Q: The target is an endonuclease from Bacteroidota: MDIFVYILFSIKDDDRFEFGFASDLETRIKAHNQGLSPLTKNFRPWKLFATKKVETRSQAAIMVKDLRRMKSKDGMVIYMLQNDFVVSKE

The starting antibody Fv, numbered sequentially along each chain, is: VH: QVQLQQSGADLVRPGASVKLSCTASGFEFTDFSMHWVKQRPEQGLEWIGRIYPGNGDTKYAPKFQDKATLTADTSSNTAYLQLSSLTSEDTAVYYCGRPSSLNSWGQGTTLTVSS VL: DIVMTQSQKLMSTSVGDRVSITCKASQIVYFFVAWYQQKPGQSPKPLIYLAFFRHTGVPDRFTGSGSGTDFTLTINNVQSDDLADYFCLQHSDDVNTFGAGTKLELK

This is the structural model for those sequences.
């Protein structure tokens, strides 16, 4: 089963990003957009910005922690590029 | 439904100051930045600055650093743009908005600076 | 300040054409570019977020592309309703900058 680290952006505020991981991206994004998370519900709707396929949950958790520590949009993007994230084209 | 309602058209004299308002509804006012944009006739859009109403943090474009002051009143969900030392160059339509958000621009306020 | 240059101030087109409107940043802005449409007497209307993503309700004949410094808004199968001014905006740093705009008109 594939595990994906994901980056979402808020359609209401495209300077606002959320990070997580899931094996089923579509279901996870739907859950955020249904308001099931207190941290994300006020900035709905959320859209997929980028993903990275990883092999283990431990790898995914480390990457999410690293992304959450970024202090700037520039830092987030640099991390994405250094770790071969795929930007969504939809 | 998100709405940004701006104050009505204003006519002011050179050298005066003016305070334009933008009242927000349909979203949590303190969760988002509020941006201000100037548009002169047949000119492009100029970003003036933004404020985070939740903590009062502001940033200004260098051109507007000494011209504009942004404030917000969280009790009335209203953002303000104060323009000082008005000249004919300040005659424009002023928009409040949240660039990148759905339908998050105000209708604009026409300011006319005339002797 | 990051300067956003829209080199074409005016573009003439015909219904059904494909049009590409460009915007060049004076330094790297990564993906932090938005596009807006404005018709006379109206507030600007958002079209594209983060270089690529269409705003809700924007027809899929509008596409955004580019990264880094070179960005393009492409309009496929131009309709008469698409005749408007188009602006890019960068929001990479905390000081935002608009391009000067490109007017799209019918031949």
């Amino acid at each position: 089963m594939d595990i994906f680290v994901y980056i979402l952006f808020s359609i209401k505020d495209d300077d606002r990003f959320e990070f997580g991981f899931a094996s089923d991206l579509e279901t996870r994004i739907k859950a955020h957009n249904q308001g099931l998370s207190p941290l994300t519900k006020n900035f709905r709707p959320w859209k997929l910005f980028a993903t990275k396929k990883v092999e283990t949950r431990s790898q995914a958790a480390i990457m999410v922690k690293d992304l959450r520590r970024m202090k700037s949009k520039d830092g987030m993007v640099i991390y994405m590029l250094q770790n071969d994230f795929v930007v969504s084209k939809e | 439904q998100v709405q940004l309602q701006q104050s009505g058209a204003d006519l002011v004299r050179p050298g005066a100051s003016v305070k334009l308002s933008c009242t927000a509804s349909g979203f949590e006012f303190t969760d988002f930045s509020m941006h201000w944009v100037k548009q002169r006739p047949e000119q492009g859009l100029e970003w003036i600055g933004r404020i985070y109403p939740g903590n009062g943090d502001t940033k200004y474009a260098p051109k507007f650093q000494d011209k504009a002051t942004l404030t917000a009143d969280t009790s009335s969900n209203t953002a303000y743009l104060q323009l000082s030392s008005l000249t004919s160059e300040d005659t424009a339509v002023y928009y409040c908005g949240r660039p990148s958000s759905l339908n998050s621009w105000g209708q604009g306020t026409t300011l006319t600076v005339s002797s | 300040d990051i300067v956003m240059t829209q080199s074409q101030k005016l573009m003439s087109t015909s219904v059904g054409d494909r049009v590409s409107i460009t915007c060049k940043a004076s330094q790297i802005v990564y993906f932090f570019v938005a596009w807006y449409q404005q018709k006379p007497g109206q507030s600007p209307k958002p079209l594209i977020y983060l270089a690529f993503f269409r705003h809700t309700g924007v027809p899929d004949r509008f596409t955004g592309s580019g990264s880094g410094t070179d960005f393009t808004l492409t309009i496929n199968n131009v309709q008469s309703d698409d005749l408007a001014d188009y602006f890019c905006l960068q929001h990479s740093d905390d000081v935002n900058t608009f391009g000067a705009g490109t007017k799209l008109e019918l031949k």

A: All the structures and binding outcomes here are computed, not measured.

Q: The first trial makes heavy-chain Pro99Thr and light-chain Phe31Tyr. The proline grazes target Asp14; the phenylalanine rests on target Phe49, Val77 and Val87. Is it correct that this variant outperforms the start?

A: Correct; predicted binding is far better, and it becomes the parent. Tyr31 keeps those partners, Thr99 meets target Asp13, and heavy-chain Asn103 gains a hydrogen bond to the target's Lys12 backbone. Removing proline may let the loop settle, though either change could be responsible.

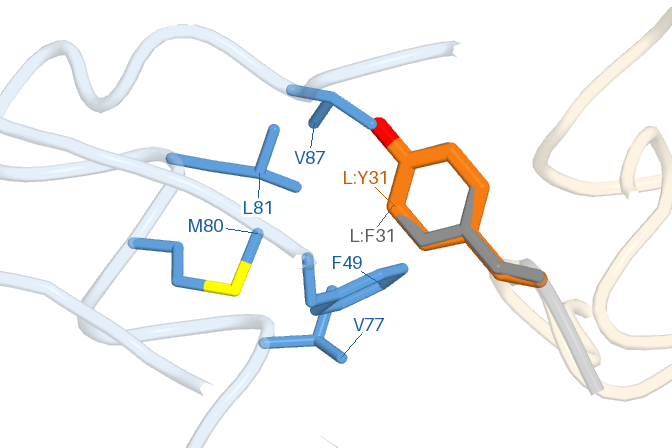
Light-chain Phe31Tyr, with the old side chain gray, the new one orange, and target residues including Phe49, Val77 and Val87 blue. Each close-up shows one of several predicted models, with close polar atoms joined by dashes; the text counts only contacts that most of the models share.

Q: Do heavy-chain Asn103Glu and light-chain Tyr31Leu, at that Lys12 bond and that hydrophobic patch, make the association less stable?

A: Yes, much less stable in the model. No reliable structure emerges, so contacts cannot explain why.

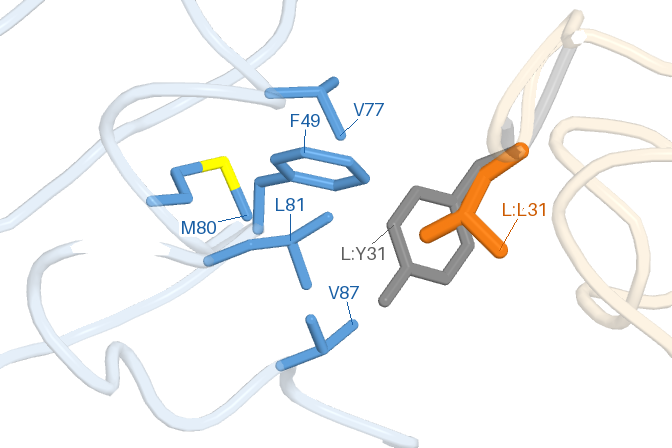
Light-chain Tyr31Leu beside target Phe49, Val77 and Val87.

Q: Heavy-chain Ser100 hydrogen-bonds to target Asp15, and light-chain Phe32 touches target Phe17, Lys73 and Val77. Would Ser100Ile with Phe32Tyr make binding worse or better?

A: Far worse, by prediction. The binding geometry is uncertain, so it is only a guess that branched, nonpolar isoleucine suits the acidic loop poorly.

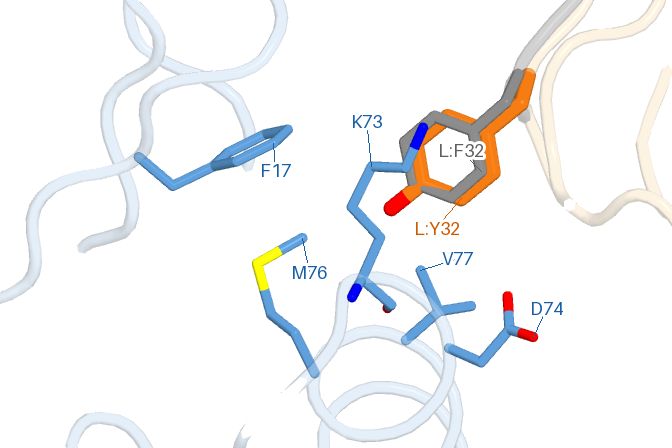
Light-chain Phe32Tyr near target Phe17, Lys73 and Val77.

Q: Light-chain Leu50 contacts target Phe9, Asp14 and Phe49; light-chain Phe53 contacts target Phe9, Lys47, Phe49 and Glu90. Does Leu50Glu with Phe53Tyr outperform the parent?

A: No, it is predicted to underperform badly. Both positions lose target Phe49, and Glu50 sits close to target Asp14. Charge repulsion and thinner hydrophobic packing are plausible causes.

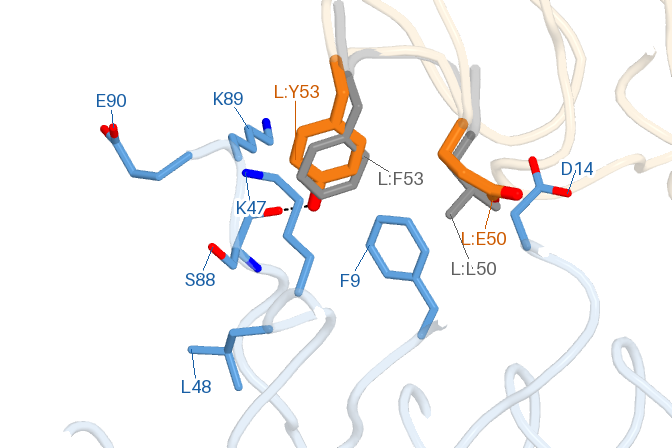
Light-chain Phe53Tyr and Leu50Glu with target Phe9, Asp14 and Lys47.

Q: Heavy-chain Phe32 lies against target Lys12, Asp13 and Phe43. Does Phe32Ser there, with Leu50Tyr at that same light-chain leucine, destabilize the complex?

A: Yes, computed stability falls sharply. Tyr50 adds target Phe17 and a hydrogen bond to the Asp14 backbone, but Ser32 only brushes target Asp13, and heavy-chain Asn103 loses its bond. The missing ring probably outweighs the gains.

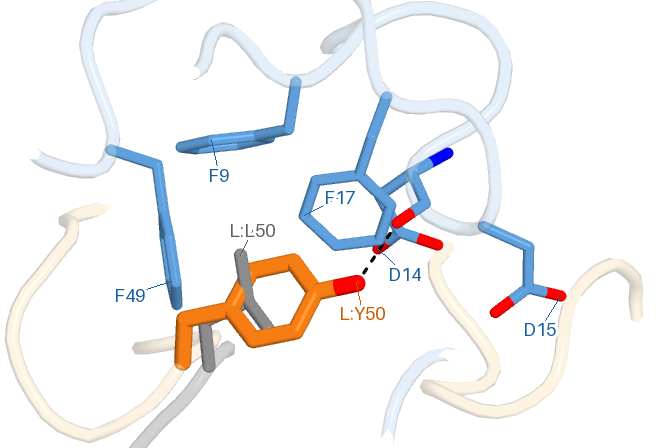
Light-chain Leu50Tyr among target Phe9, Asp14, Phe17 and Phe49.

Q: Would heavy-chain Asn103Gly and light-chain Phe52Met help or hurt? The asparagine bonds to target Lys12, and the phenylalanine touches target Val87 and Lys89.

A: They hurt predicted binding. Gly103 has no lasting contact, and Met52 keeps only target Val87. The lost hydrogen bond may be the cost.

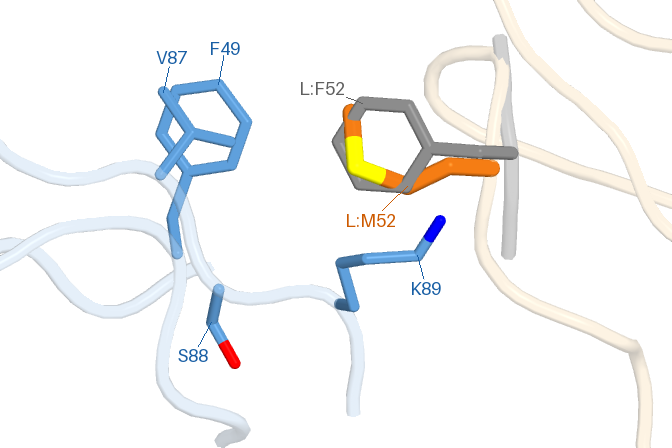
Light-chain Phe52Met beside target Val87 and Lys89.

Q: Light-chain Phe32Leu replaces the ring on target Phe17, Lys73 and Val77, and light-chain Tyr49Gln replaces one on target Phe9 and Asp14. Is it fair to say this beats the parent?

A: No, modelled binding is worse. Gln49 keeps target Phe9 and hydrogen-bonds to Asp14 and the Ile11 backbone, but Leu32 reaches only target Lys73. The new bonds apparently cannot repay the lost aromatic packing.

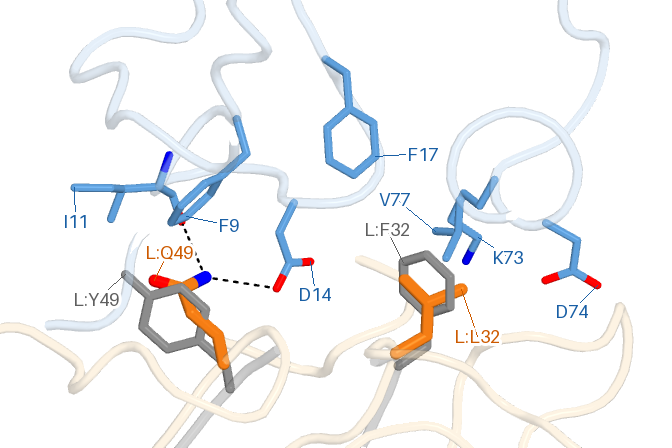
Light-chain Tyr49Gln and Phe32Leu with target Phe9, Ile11, Asp14 and Lys73.

Q: Light-chain Tyr30 rests on target Asp74, Val77 and Ile78. Does Tyr30Trp, with light-chain Tyr49Pro beside target Phe9 and Asp14, weaken the association?

A: Yes, greatly, in the prediction. Trp30 adds target Leu81 and a hydrogen bond to Asp74, but Pro49 hardly reaches target Phe9. Proline may also distort the framework, since neighbouring light-chain Leu50 loses target Asp14.

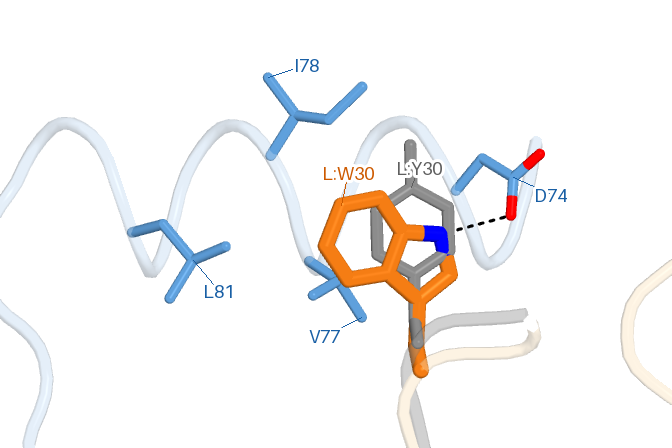
Light-chain Tyr30Trp against target Asp74, Val77, Ile78 and Leu81.

Q: Consider heavy-chain Ser100Ala with light-chain Phe53Tyr and Ser92Trp. The serines hydrogen-bond to target Asp15 and Asp74 respectively, and the ring's partners include target Phe9 and Phe49. Worse or better?

A: Worse, as computed. Both serine hydroxyl bonds disappear, although Trp92 contacts target Lys73 and Asp74. Tyr53 bonds to the target's Ser88 backbone but again leaves Phe49. Any of these losses could matter.

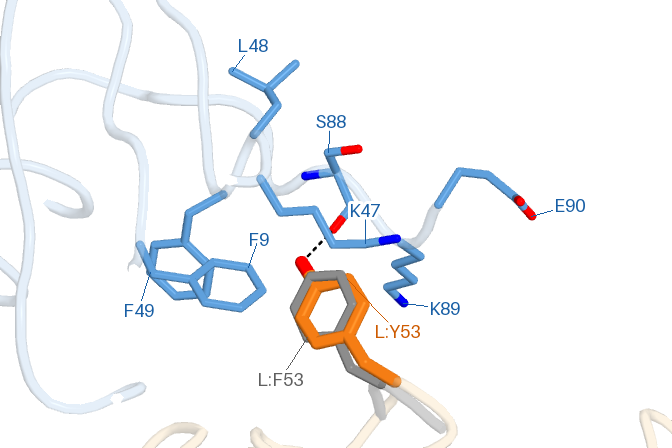
Light-chain Phe53Tyr near target Phe9, Phe49 and Ser88.

Q: Next come heavy-chain Glu28Asp and light-chain Tyr49His and His91Lys. The glutamate has no stable contact, the tyrosine touches target Phe9 and Asp14, and the histidine hydrogen-bonds to target Asp15 and Lys73. Does this outperform the parent?

A: It does in the prediction, and all three changes carry forward. His49 adds target Ile11 and hydrogen-bonds to Asp14, with which Lys91 forms a salt bridge. Heavy-chain Thr99 and Ser100 gain bonds to the same target loop, while Asp28 stays unengaged. Better pairing of the target's carboxylate is a likely reason.

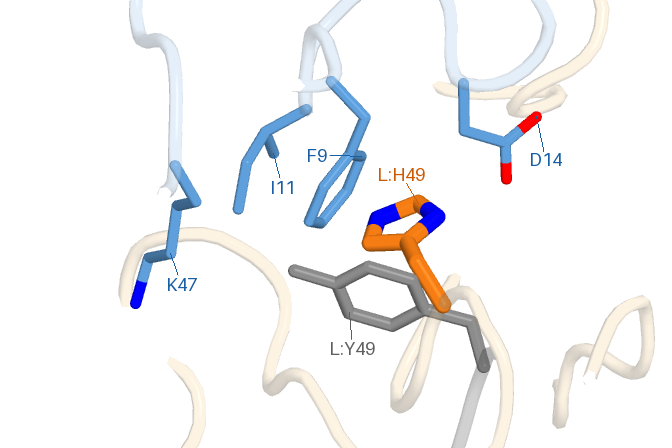
Light-chain Tyr49His beside target Phe9, Ile11 and Asp14.

Q: Heavy-chain Thr99 now bonds to the target's Lys12 backbone, and heavy-chain Ser100 to target Asp13, Asp14 and Asp15. Do Thr99Glu and Ser100Lys make the complex less stable?

A: Yes, it is expected to be far less stable. Glu99 forms a salt bridge with target Arg16 but approaches the negative Asp13. Lys100 merely touches target Asp15. Charge seems a poor substitute for closely fitted hydrogen bonds.

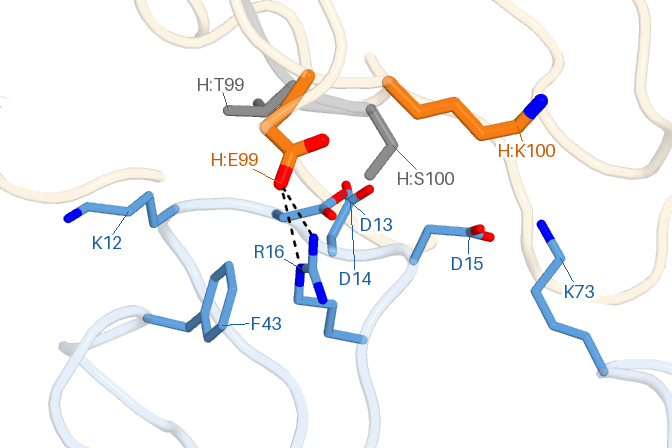
Heavy-chain Ser100Lys and Thr99Glu with target Asp13, Asp15 and Arg16.

Q: Heavy-chain Asp31 bonds through its backbone to target Arg16, and light-chain Leu50 now touches target Phe9, Phe17 and Phe49. Would Asp31Trp with Leu50Tyr bind worse or better?

A: Neither; predicted binding is about level, and the parent stays. Trp31 keeps the bond and adds target Asn42, while Tyr50 adds hydrogen bonds to target Asp14 and Asp15. Repulsion between light-chain Asp94 and target Asp15, now close together, may offset these gains.

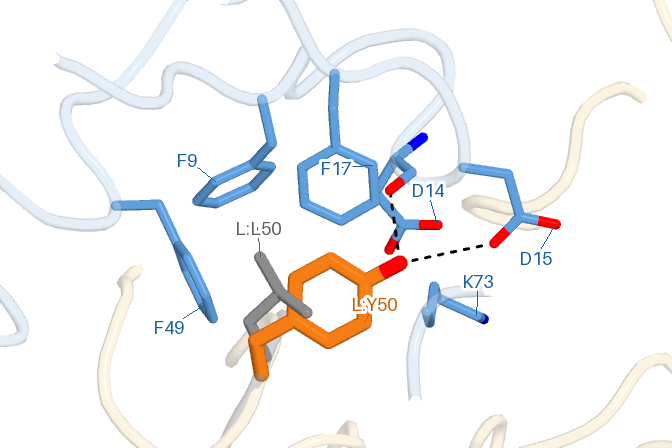
Light-chain Leu50Tyr among target Phe9, Asp14, Asp15 and Phe17.

Q: Heavy-chain Tyr52Asn replaces a residue without steady contacts, and light-chain Phe52Ser removes a ring from target Lys89. Is it correct that this improves on the parent?

A: Correct; modelled binding is better, making this the parent. Asn52 stays unengaged and Ser52 only skims target Glu90, so the contacts do not explain the gain.

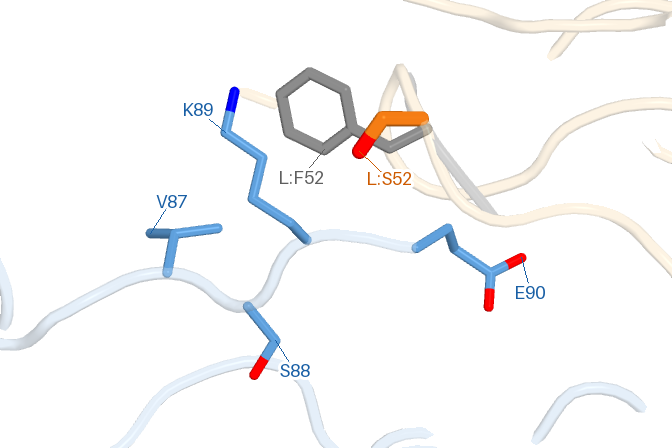
Light-chain Phe52Ser near target Lys89 and Glu90.

Q: Heavy-chain Ser101 hydrogen-bonds to the target backbone from Ile11 to Asp14, and light-chain Phe32 touches target Lys73 and Val77. Do Ser101Tyr and Phe32Trp loosen the association?

A: Yes, severely, in the model. Trp32 adds target Phe17 and a bond to Asp74, but Tyr101 bonds only to target Ile11, and heavy-chain Thr99 and Ser100 lose bonds too. Tyrosine is probably too bulky for this network.

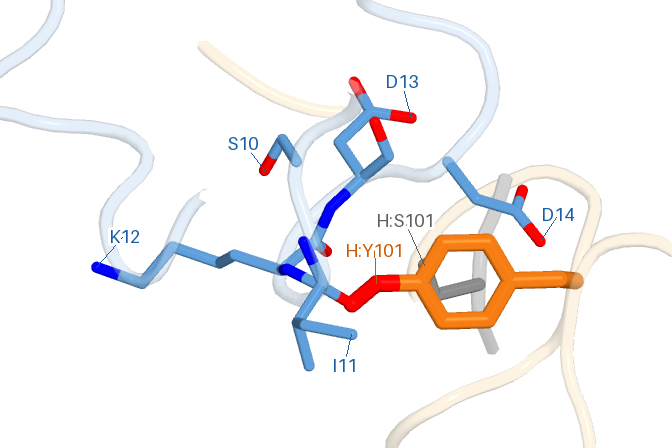
Heavy-chain Ser101Tyr along target Ser10 to Asp14.

Q: Heavy-chain Asn103 still bonds to target Lys12, and light-chain His49 to target Asp14. Would Asn103Gly with His49Tyr be worse or better?

A: Far worse, by prediction. Both bonds vanish, though Tyr49 still touches target Phe9 and Ile11. The drop exceeds that of the earlier Asn103Gly trial, suggesting that the histidine matters, although the parent and accompanying change differ.

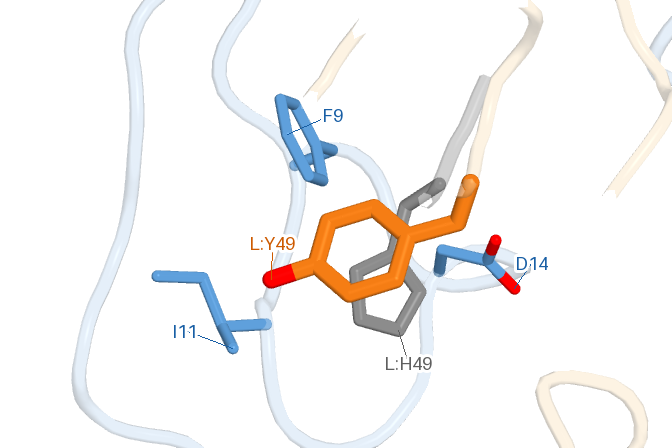
Light-chain His49Tyr beside target Phe9, Ile11 and Asp14.

Q: Light-chain Leu50 and Phe53 share target Phe9 and Phe49, and light-chain Lys91 pairs with target Asp14. Do Leu50Trp, Phe53Val and Lys91His together outperform the parent?

A: No, computed binding is much weaker. Trp50 gains no partners, Val53 only grazes target Lys47, and His91 bonds to target Lys73 but lacks the salt bridge. Losing the ring and the charge pair probably explains it.

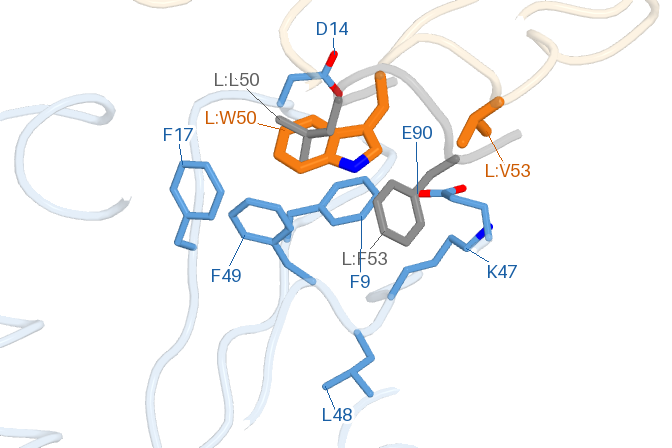
Light-chain Leu50Trp and Phe53Val with target Phe9, Phe17, Lys47 and Phe49.

Q: Which design is best overall?

A: The one carrying heavy-chain Glu28Asp, Tyr52Asn and Pro99Thr with light-chain Phe31Tyr, Tyr49His, Phe52Ser and His91Lys. It is predicted to bind far better than the start, with a confidently modelled interface.

Its sequence is: VH: QVQLQQSGADLVRPGASVKLSCTASGFDFTDFSMHWVKQRPEQGLEWIGRINPGNGDTKYAPKFQDKATLTADTSSNTAYLQLSSLTSEDTAVYYCGRTSSLNSWGQGTTLTVSS VL: DIVMTQSQKLMSTSVGDRVSITCKASQIVYYFVAWYQQKPGQSPKPLIHLASFRHTGVPDRFTGSGSGTDFTLTINNVQSDDLADYFCLQKSDDVNTFGAGTKLELK

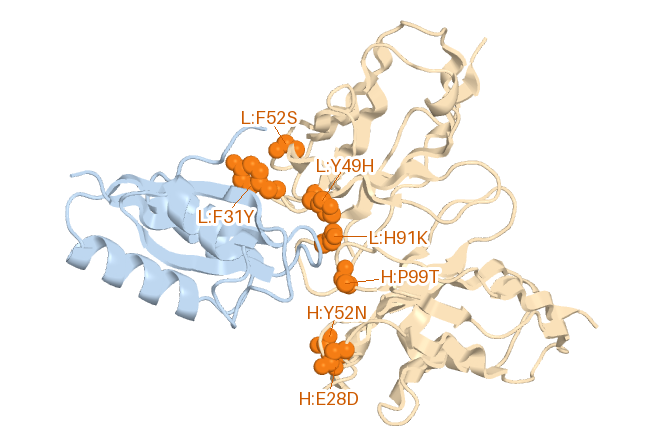
The final complex, with the target pale blue, the binder pale orange, and side chains that differ from the start as orange spheres.

Q: What does this target want from a binder?

A: The predictions favor small polar side chains against the target's acidic loop, Ile11 to Asp15. Heavy-chain Thr99, Ser100, Ser101 and Asn103 supply hydrogen bonds there, many to its backbone, while light-chain His49 and Lys91 give target Asp14 a hydrogen bond and a positive charge.

They also favor hydrophobic packing around that loop: light-chain Leu50 and Phe53 on target Phe9 and Phe49, the rings of light-chain Tyr30, Tyr31 and Phe32 around target Val77, and heavy-chain Phe32 on target Phe43.

Because the changes come in groups, these individual roles are inferred. The predictions argue against acidic residues near the target's aspartates, bulk at heavy-chain 100 and 101, proline at light-chain 49, and giving up those packing rings, even when new contacts appear elsewhere.